# Design review: a nanobody against the RimO N-terminal domain

The target was the MTTase N-terminal domain of ribosomal protein uS12 methylthiotransferase RimO from Thermodesulfovibrio yellowstonii.

Target sequence: KNFTVITLGCPKNTVDSRHLIDALTKEGFYYVEEFKKADFVFINTCCFINDAKEESIDEILTAAKFKIDRKLIVFGCLSKRYGKELEKEIPEIDAVFGVDEKDKIIDYIKQFSK

Starting nanobody, numbered sequentially along the chain: EVQLVESGGGLVQAGGSLRLSCAASGFSVESSGMDWYRQAPGKQRVVVASIRRRLSDLYSNSVKGRFTISRDNAKNTVYLQMNSLKPEDTAVYYCAARLFESGGISRYYYWGQGTQVTVSS

Here is the predicted structure of the unmutated complex.
């Protein structure tokens, strides 16, 4: 199964995304850069300033519009602050995880590894 | 007042080209989510192209390689360049904008009235 990670905001999110990529690769998933080749699309969100929040929401909405036969997973600090509201407003989101929930993300994804 | 006005539609033969324009007022296209949709006769309105902030613009599979979305911030206008047109591209084309309410994640979608594109064989 292929996955991609869209990383938004600051250098900390880049490190967090790298850690997730490494962990999923160890579990037998394949990283791809192209959205349309991915079975799983992860969006690592930022809410440090209003512009970063709006950018994060725009990326989620754009991914939702082109979502065909793939899972959309949102994580990061926007998810921590607005997770329930995000799920309500954007039903195309398959899962929302907060910061530091890498293990939960891995468990979630492994249910689709058949 | 937020307004989107599409123009540039018309009748064109297969293989031809058209350029659609979406003139925006009441907000800035530079800082907004902007999309083109189309609705063919008897079908649902579907996304055709979206501008992304960090990555290449996204296109539906049916138009990738033939259509190009762009914007001109000075004119506050978004464009859809449509090349190698096919009869299957016949539809009403709509420009759409996403604007955010302050203080939250809520947003409003605004739509133009649409412009008809008819591609004859």
């Amino acid at each position: 199964k292929n996955f991609t990670v869209i990383t938004l905001g600051c250098p900390k999110n880049t490190v967090d995304s790298r850690h997730l990529i490494d962990a999923l690769t160890k579990e037998g998933f394949y990283y791809v850069e192209e959205f349309k080749k991915a079975d799983f699309v992860f969006i690592n969100t930022c809410c440090f300033i209003n512009d970063a929040k709006e950018e994060s929401i725009d990326e989620i909405l754009t991914a939702a519009k082109f979502k065909i036969d793939r899972k959309l997973i949102v994580f990061g600090c926007l998810s921590k602050r607005y997770g329930k509201e995000l799920e309500k407003e954007i039903p195309e989101i398959d899962a929302v995880f907060g910061v530091d929930e890498k293990d939960k993300i891995i468990d979630y994804i492994k249910q689709f590894s058949k | 007042e937020v307004q989107l006005v599409e123009s540039g539609g018309g009748l064109v033969q297969a293989g031809g080209s058209l350029r659609l324009s979406c003139a925006a007022s009441g907000f800035s296209v530079e800082s907004s989510g902007m999309d083109w949709y189309r609705q063919a006769p008897g079908k649902q309105r579907v996304v055709v192209a979206s501008i992304r902030r960090r990555l290449s613009d996204l296109y539906s599979n049916s138009v990738k390689g033939r259509f190009t979305i762009s914007r001109d911030n000075a004119k506050n206008t978004v464009y859809l360049q449509m090349n190698s047109l096919k009869p299957e591209d016949t539809a009403v084309y709509y420009c759409a904008a996403r604007l955010f309410e302050s203080g939250g994640i809520s947003r409003y979608y605004y739509w133009g009235q649409g412009t008809q594109v008819t591609v004859s064989s």

All structures and binding effects described here, however plausible, were computed rather than measured.

## Round 1: Position 59

Swapping the binder's Tyr59 to Arg in CDR2 underperformed the starting design in silico. Neither version was placed reliably on the target, so contacts could not explain the difference. The starting design remained the template, the best design so far.

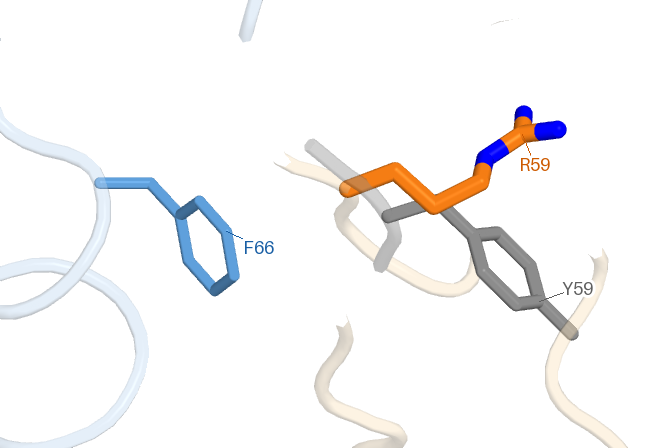
Tyr59 to Arg near target Phe66, with the old side chain gray, the new one orange and the target blue. Each close-up shows one of several predicted models, with close polar atoms joined by dashes; the text counts only contacts that most of the models share.

## Round 2: Position 53

Arg53 to Asn in CDR2 came out behind in the prediction. A short neutral amide replaced a long cation, but the binding mode stayed uncertain and offered no explanation.

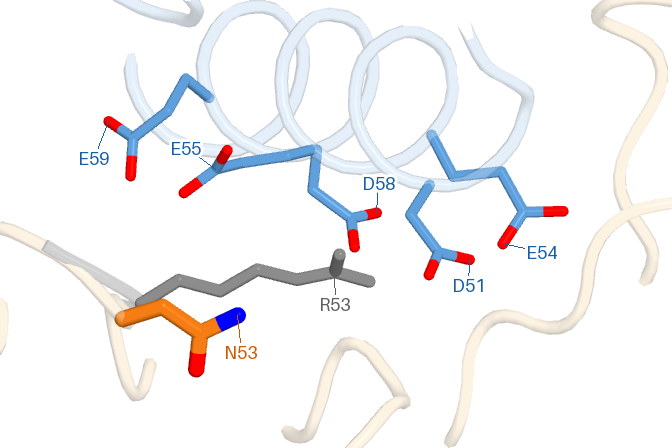
Arg53 to Asn, with target Asp51, Glu54, Glu55 and Asp58.

## Round 3: Positions 53, 105 and 107

Arg53 to Lys, combined with Ile105 to Asp and Arg107 to Ile in CDR3, was disfavored by the calculation. With no dependable model of the complex, the setback could not be traced to any one swap.

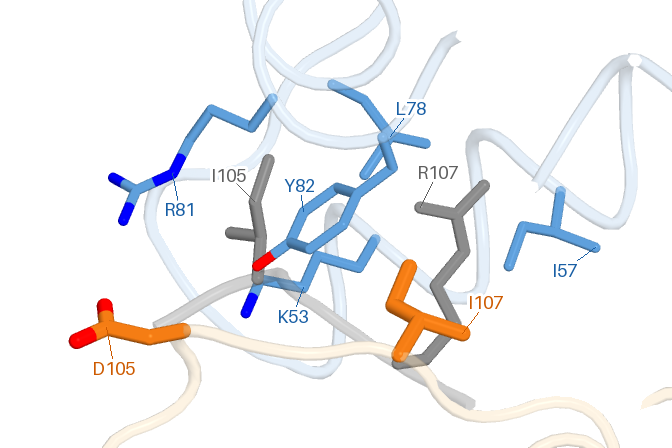
Ile105 to Asp and Arg107 to Ile near target Lys53, Ile57 and Tyr82, with the old binder laid onto the new pose.

## Round 4: Positions 33 and 107

Gly33 to Glu in CDR1, together with Arg107 to Lys, underperformed in silico. The pair added an acid and kept position 107 positive, and the binder's placement remained unresolved.

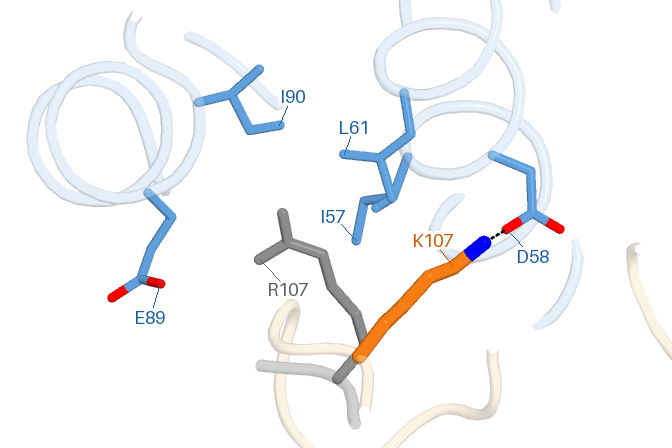
Arg107 to Lys, with target Ile57, Asp58, Leu61 and Glu89.

## Round 5: Position 107

Arg107 to Phe came out far ahead in the prediction and became the template. The binder now adopted a well-defined pose, with Phe107 resting against target Ile57 and Leu61. These nonpolar side chains lay one helical turn apart, and an aromatic ring probably covered them better than a charged group that is costly to remove from water.

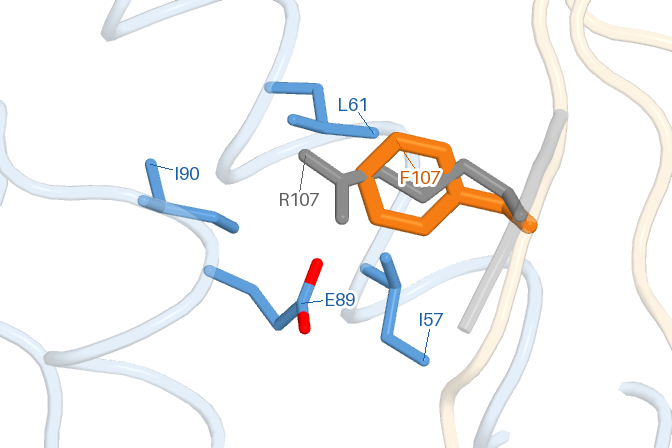
Arg107 to Phe, with target Ile57, Leu61, Glu89 and Ile90.

## Round 6: Positions 52, 58 and 107

Arg52 to Lys and Leu58 to Phe in CDR2, plus Phe107 to Leu, were predicted to destabilize the complex greatly. In the template, Arg52 formed a salt bridge with target Glu59, and Leu58 lay against target Thr62 and Phe66. The variant had no reliable pose. Losing the ring at 107 may have contributed, though the other swaps could not be excluded.

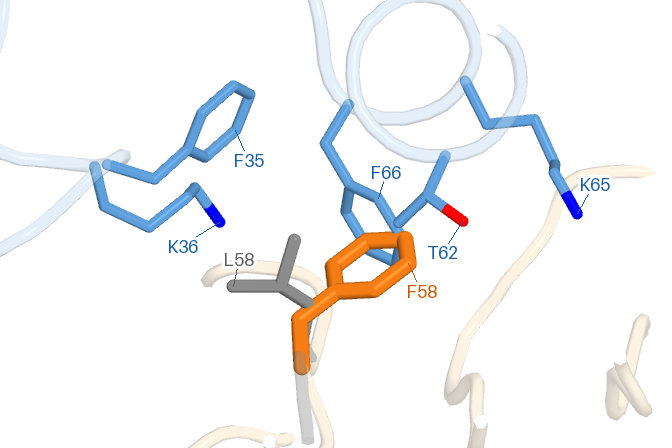
Leu58 to Phe near target Phe35, Thr62 and Phe66, with the variant laid onto the earlier design's pose.

## Round 7: Positions 52, 100 and 104

Arg52 to Lys, with Phe100 to Ile and Gly104 to Lys in CDR3, was strongly disfavored by the calculation. Lys52 kept the bridge to target Glu59, and Ile100 kept the packing against target Glu54, Ile57 and Asp58.

Gly104, however, had made a backbone hydrogen bond to target Lys53, whereas Lys104 only grazed target Ile57. Among other shifts, binder Arg53 lost its bridge to target Asp58. The loop may have needed a small residue at 104, but that swap was not tested alone.

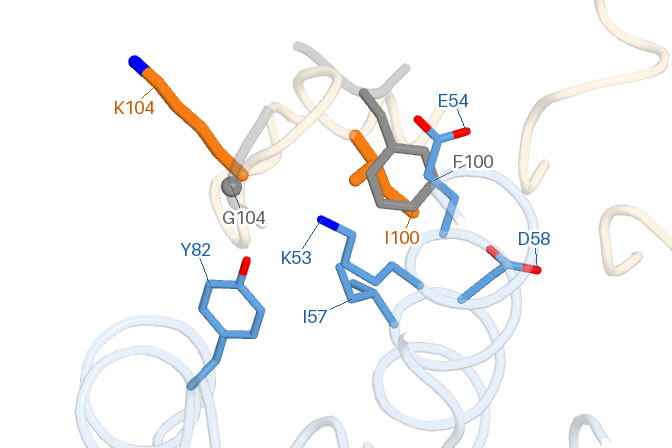
Phe100 to Ile and Gly104 to Lys, with target Lys53, Glu54, Ile57 and Asp58.

## Round 8: Positions 98 and 100

Arg98 to Phe and Phe100 to Trp, both in CDR3, underperformed by a wide margin in silico. Arg98 had paired with target Asp58 and leaned on Leu61, despite the like charge of target Lys65 nearby. The pose became uncertain, perhaps because the swaps removed that salt bridge and crowded two large rings against the helix.

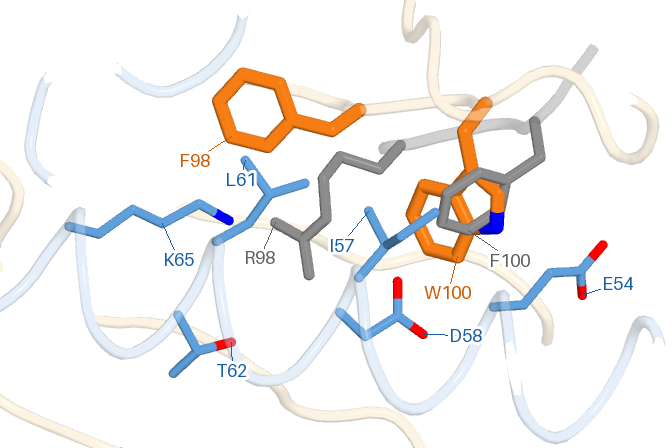
Arg98 to Phe and Phe100 to Trp, with target Ile57, Asp58, Leu61 and Lys65.

## Round 9: Positions 50 and 53

Ser50 to Lys and Arg53 to Lys, both in CDR2, came out far behind in the prediction. Ser50 had touched target Phe66, while Arg53 had bridged to target Asp58 and lain along Glu54 and Glu55. The variant could not be placed with confidence. Position 53 kept its charge, so the trouble may have been the lost guanidinium shape or the added bulk and charge at 50.

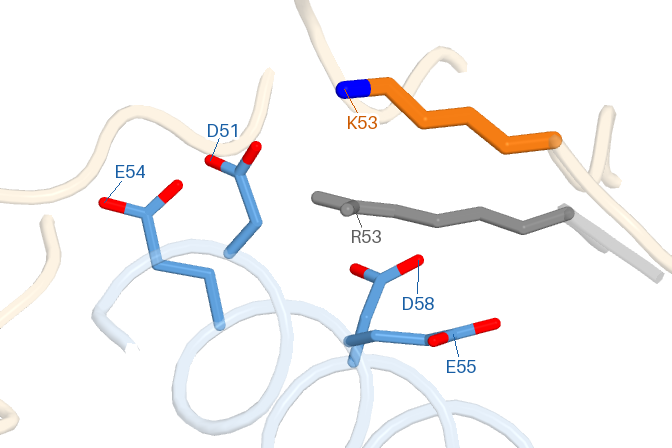
Arg53 to Lys, with target Asp51, Glu54, Glu55 and Asp58.

## Round 10: Position 54

Arg54 to Ile in CDR2 was predicted to destabilize the complex. Isoleucine still reached target Glu55, but simple packing replaced a salt bridge. A nonpolar side chain probably made a poor partner for this acidic surface.

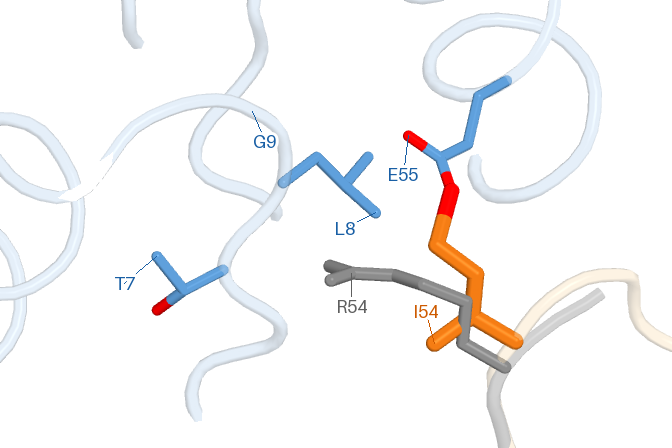
Arg54 to Ile, with target Leu8 and Glu55.

## Round 11: Positions 31, 52 and 56

Ser31 to Arg in CDR1, with Arg52 to Ser and Ser56 to Thr in CDR2, outperformed the template in silico, and all three were carried forward. Ser31 had lacked a steady partner, whereas Arg31 formed a salt bridge with target Asp51. Ser52 replaced the bridge to target Glu59 with a hydrogen bond and still touched Thr62. Position 56 made no lasting contact either way.

Binder Arg53 moved its bridge from target Asp58 to Asp51, and the backbone of binder Gly33 bonded to Asp58. The gain may have reflected this reorganized polar network as a whole.

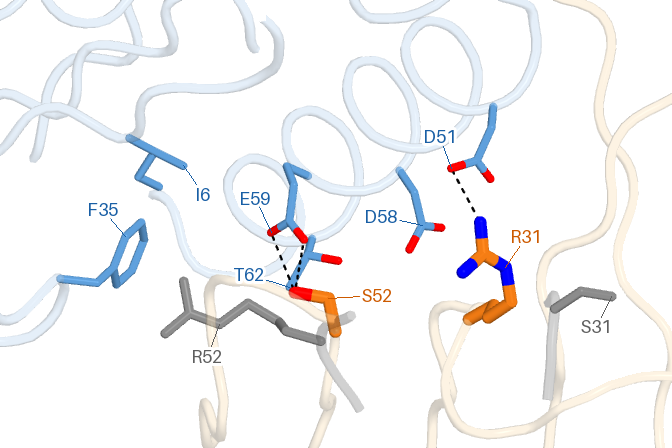
Arg52 to Ser and Ser31 to Arg, with target Asp51, Asp58, Glu59 and Thr62.

## Round 12: Positions 52 and 105

Ser52 to Asp with Ile105 to Leu was heavily disfavored by the calculation. Asp52 set a negative charge beside target Glu59, where serine had made a hydrogen bond. Ile105 had nestled among target Ile57, Tyr82, Glu85, Leu86 and Glu89, of which leucine retained only Ile57 and Tyr82. Repulsion and a poorer fit were both plausible causes.

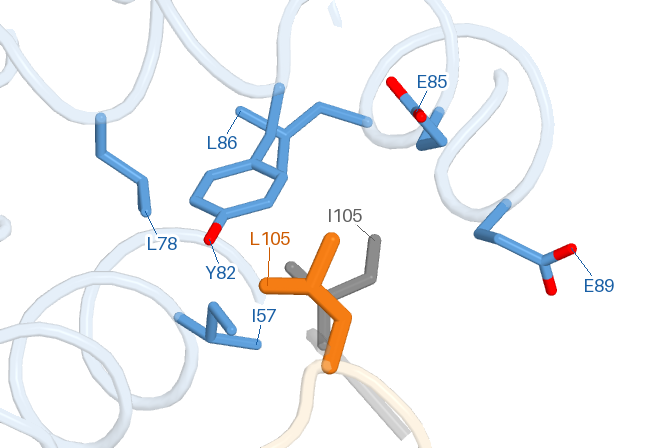
Ile105 to Leu, with target Ile57, Tyr82, Glu85, Leu86 and Glu89.

## Round 13: Positions 52, 98 and 100

Ser52 to His, Arg98 to Gln and Phe100 to Trp together fell far behind in the prediction. No trustworthy pose remained. As in round 8, the arginine that paired with target Asp58 was removed while position 100 grew, so those effects stayed entangled. Histidine may also have fitted poorly beside target Glu59 and Thr62.

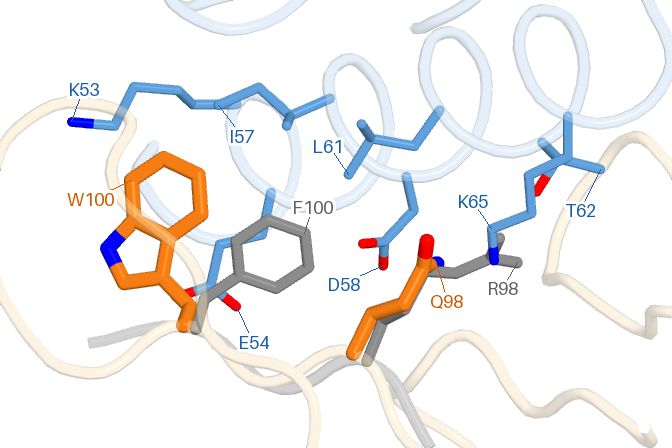
Arg98 to Gln and Phe100 to Trp, with target Glu54, Ile57, Asp58 and Thr62.

## Round 14: Positions 100 and 109

Phe100 to Ile and Tyr109 to Glu in CDR3 were predicted to stabilize the complex, and the variant became the template. Glu109 formed a salt bridge with target Lys65, where tyrosine had offered a hydrogen bond, and binder Asp35 regained a bridge to the same lysine. Ile100 preserved the packing against target Glu54, Ile57 and Asp58. Better charge pairing seemed the likelier cause, although neither swap was isolated.

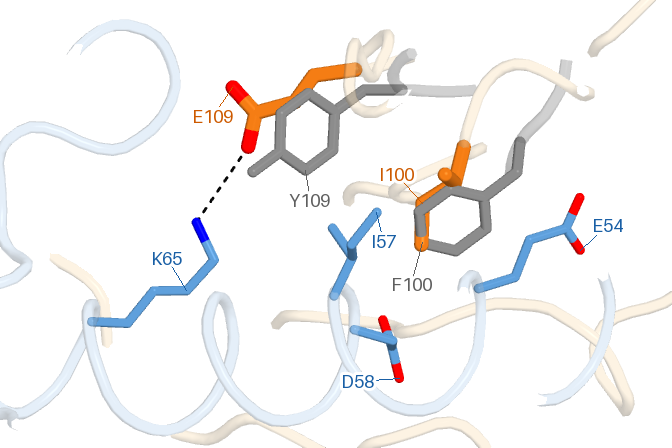
Phe100 to Ile and Tyr109 to Glu, with target Glu54, Ile57, Asp58 and Lys65.

## Round 15: Positions 54, 57 and 106

Arg54 to Ser and Asp57 to Ile in CDR2, with Ser106 to Lys in CDR3, were favored by the calculation and entered the template. Arg54 had by then been bridging to target Glu59 and touching Leu8 and Glu55. Serine made only a hydrogen bond to Glu59, a polar contact that the isoleucine side chain of round 10 could not offer.

Lys106 settled against target Glu89, which serine had only brushed, while binder position 57 had no steady contact before or after. Removing an acid and adding a lysine may have suited the acidic target surface, but the individual contributions were unresolved.

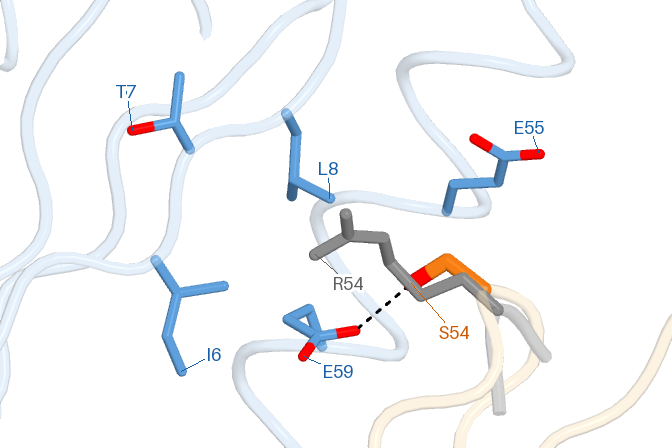
Arg54 to Ser, with target Leu8, Glu55 and Glu59.

## Round 16: Positions 35, 104 and 107

Asp35 to Thr in CDR1, with Gly104 to Ser and Phe107 to Thr, underperformed in silico. Thr35 still touched target Lys65 but gave up the salt bridge. Thr107 reached target Leu61 but no longer Glu89, and Ser104 kept the backbone bond to target Lys53. The missing charge pair and the smaller surface at 107 were the likelier costs.

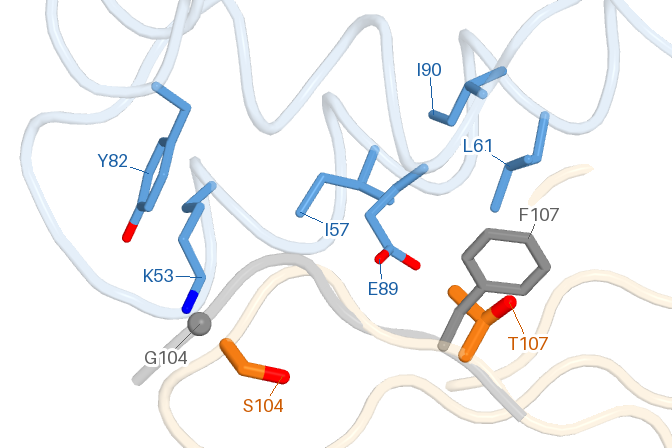
Phe107 to Thr and Gly104 to Ser, with target Lys53, Leu61 and Glu89.

## Round 17: Positions 35 and 50

Asp35 to Tyr with Ser50 to Lys was predicted to destabilize the complex severely. Tyr35 lost the bridge to target Lys65. Lys50 kept touching target Phe66, bonded to Thr62 and bridged to Asp58, but binder Arg98 lost its own bridge to that aspartate. The lysine may therefore have displaced an existing interaction.

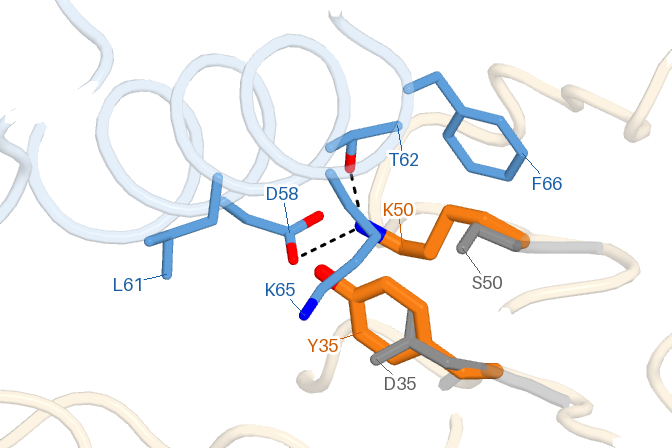
Ser50 to Lys and Asp35 to Tyr, with target Asp58, Thr62, Lys65 and Phe66.

## The best design and what the predictions favored

The round 15 template was the best overall, far ahead of the start in the prediction and with a confidently modelled interface. It carried the swaps from rounds 5, 11, 14 and 15.

Final sequence: EVQLVESGGGLVQAGGSLRLSCAASGFSVERSGMDWYRQAPGKQRVVVASISRSLTILYSNSVKGRFTISRDNAKNTVYLQMNSLKPEDTAVYYCAARLIESGGIKFYEYWGQGTQVTVSS

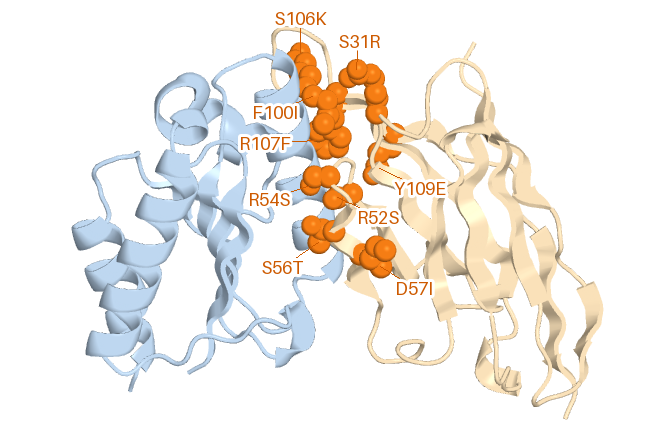
The final complex, with the target pale blue, the binder pale orange and the side chains that differ from the start as orange spheres.

The predictions favored a nonpolar CDR3 surface over target Ile57, Leu61, Tyr82 and Leu86. Binder Phe107 had the clearest support, from a swap made alone, with Ile100 and Ile105 packing alongside it. Binder Leu58 covered a separate patch at target Phe35 and Phe66.

Around these patches, the favored designs matched charges locally. Binder Arg31, Arg53 and Arg98 faced the acidic run of target Asp51, Glu54 and Asp58, while binder Asp35 and Glu109 paired with target Lys65. Small hydroxyl side chains at binder positions 52, 54 and 56 bonded to target Glu59.

The predictions argued against a nonpolar residue at binder position 54. On the weaker evidence of combined swaps, they also disfavored an acid at 52, lysine at 50 or 104, tryptophan at 100, and replacing Asp35, Ile105, Arg98 or Phe107.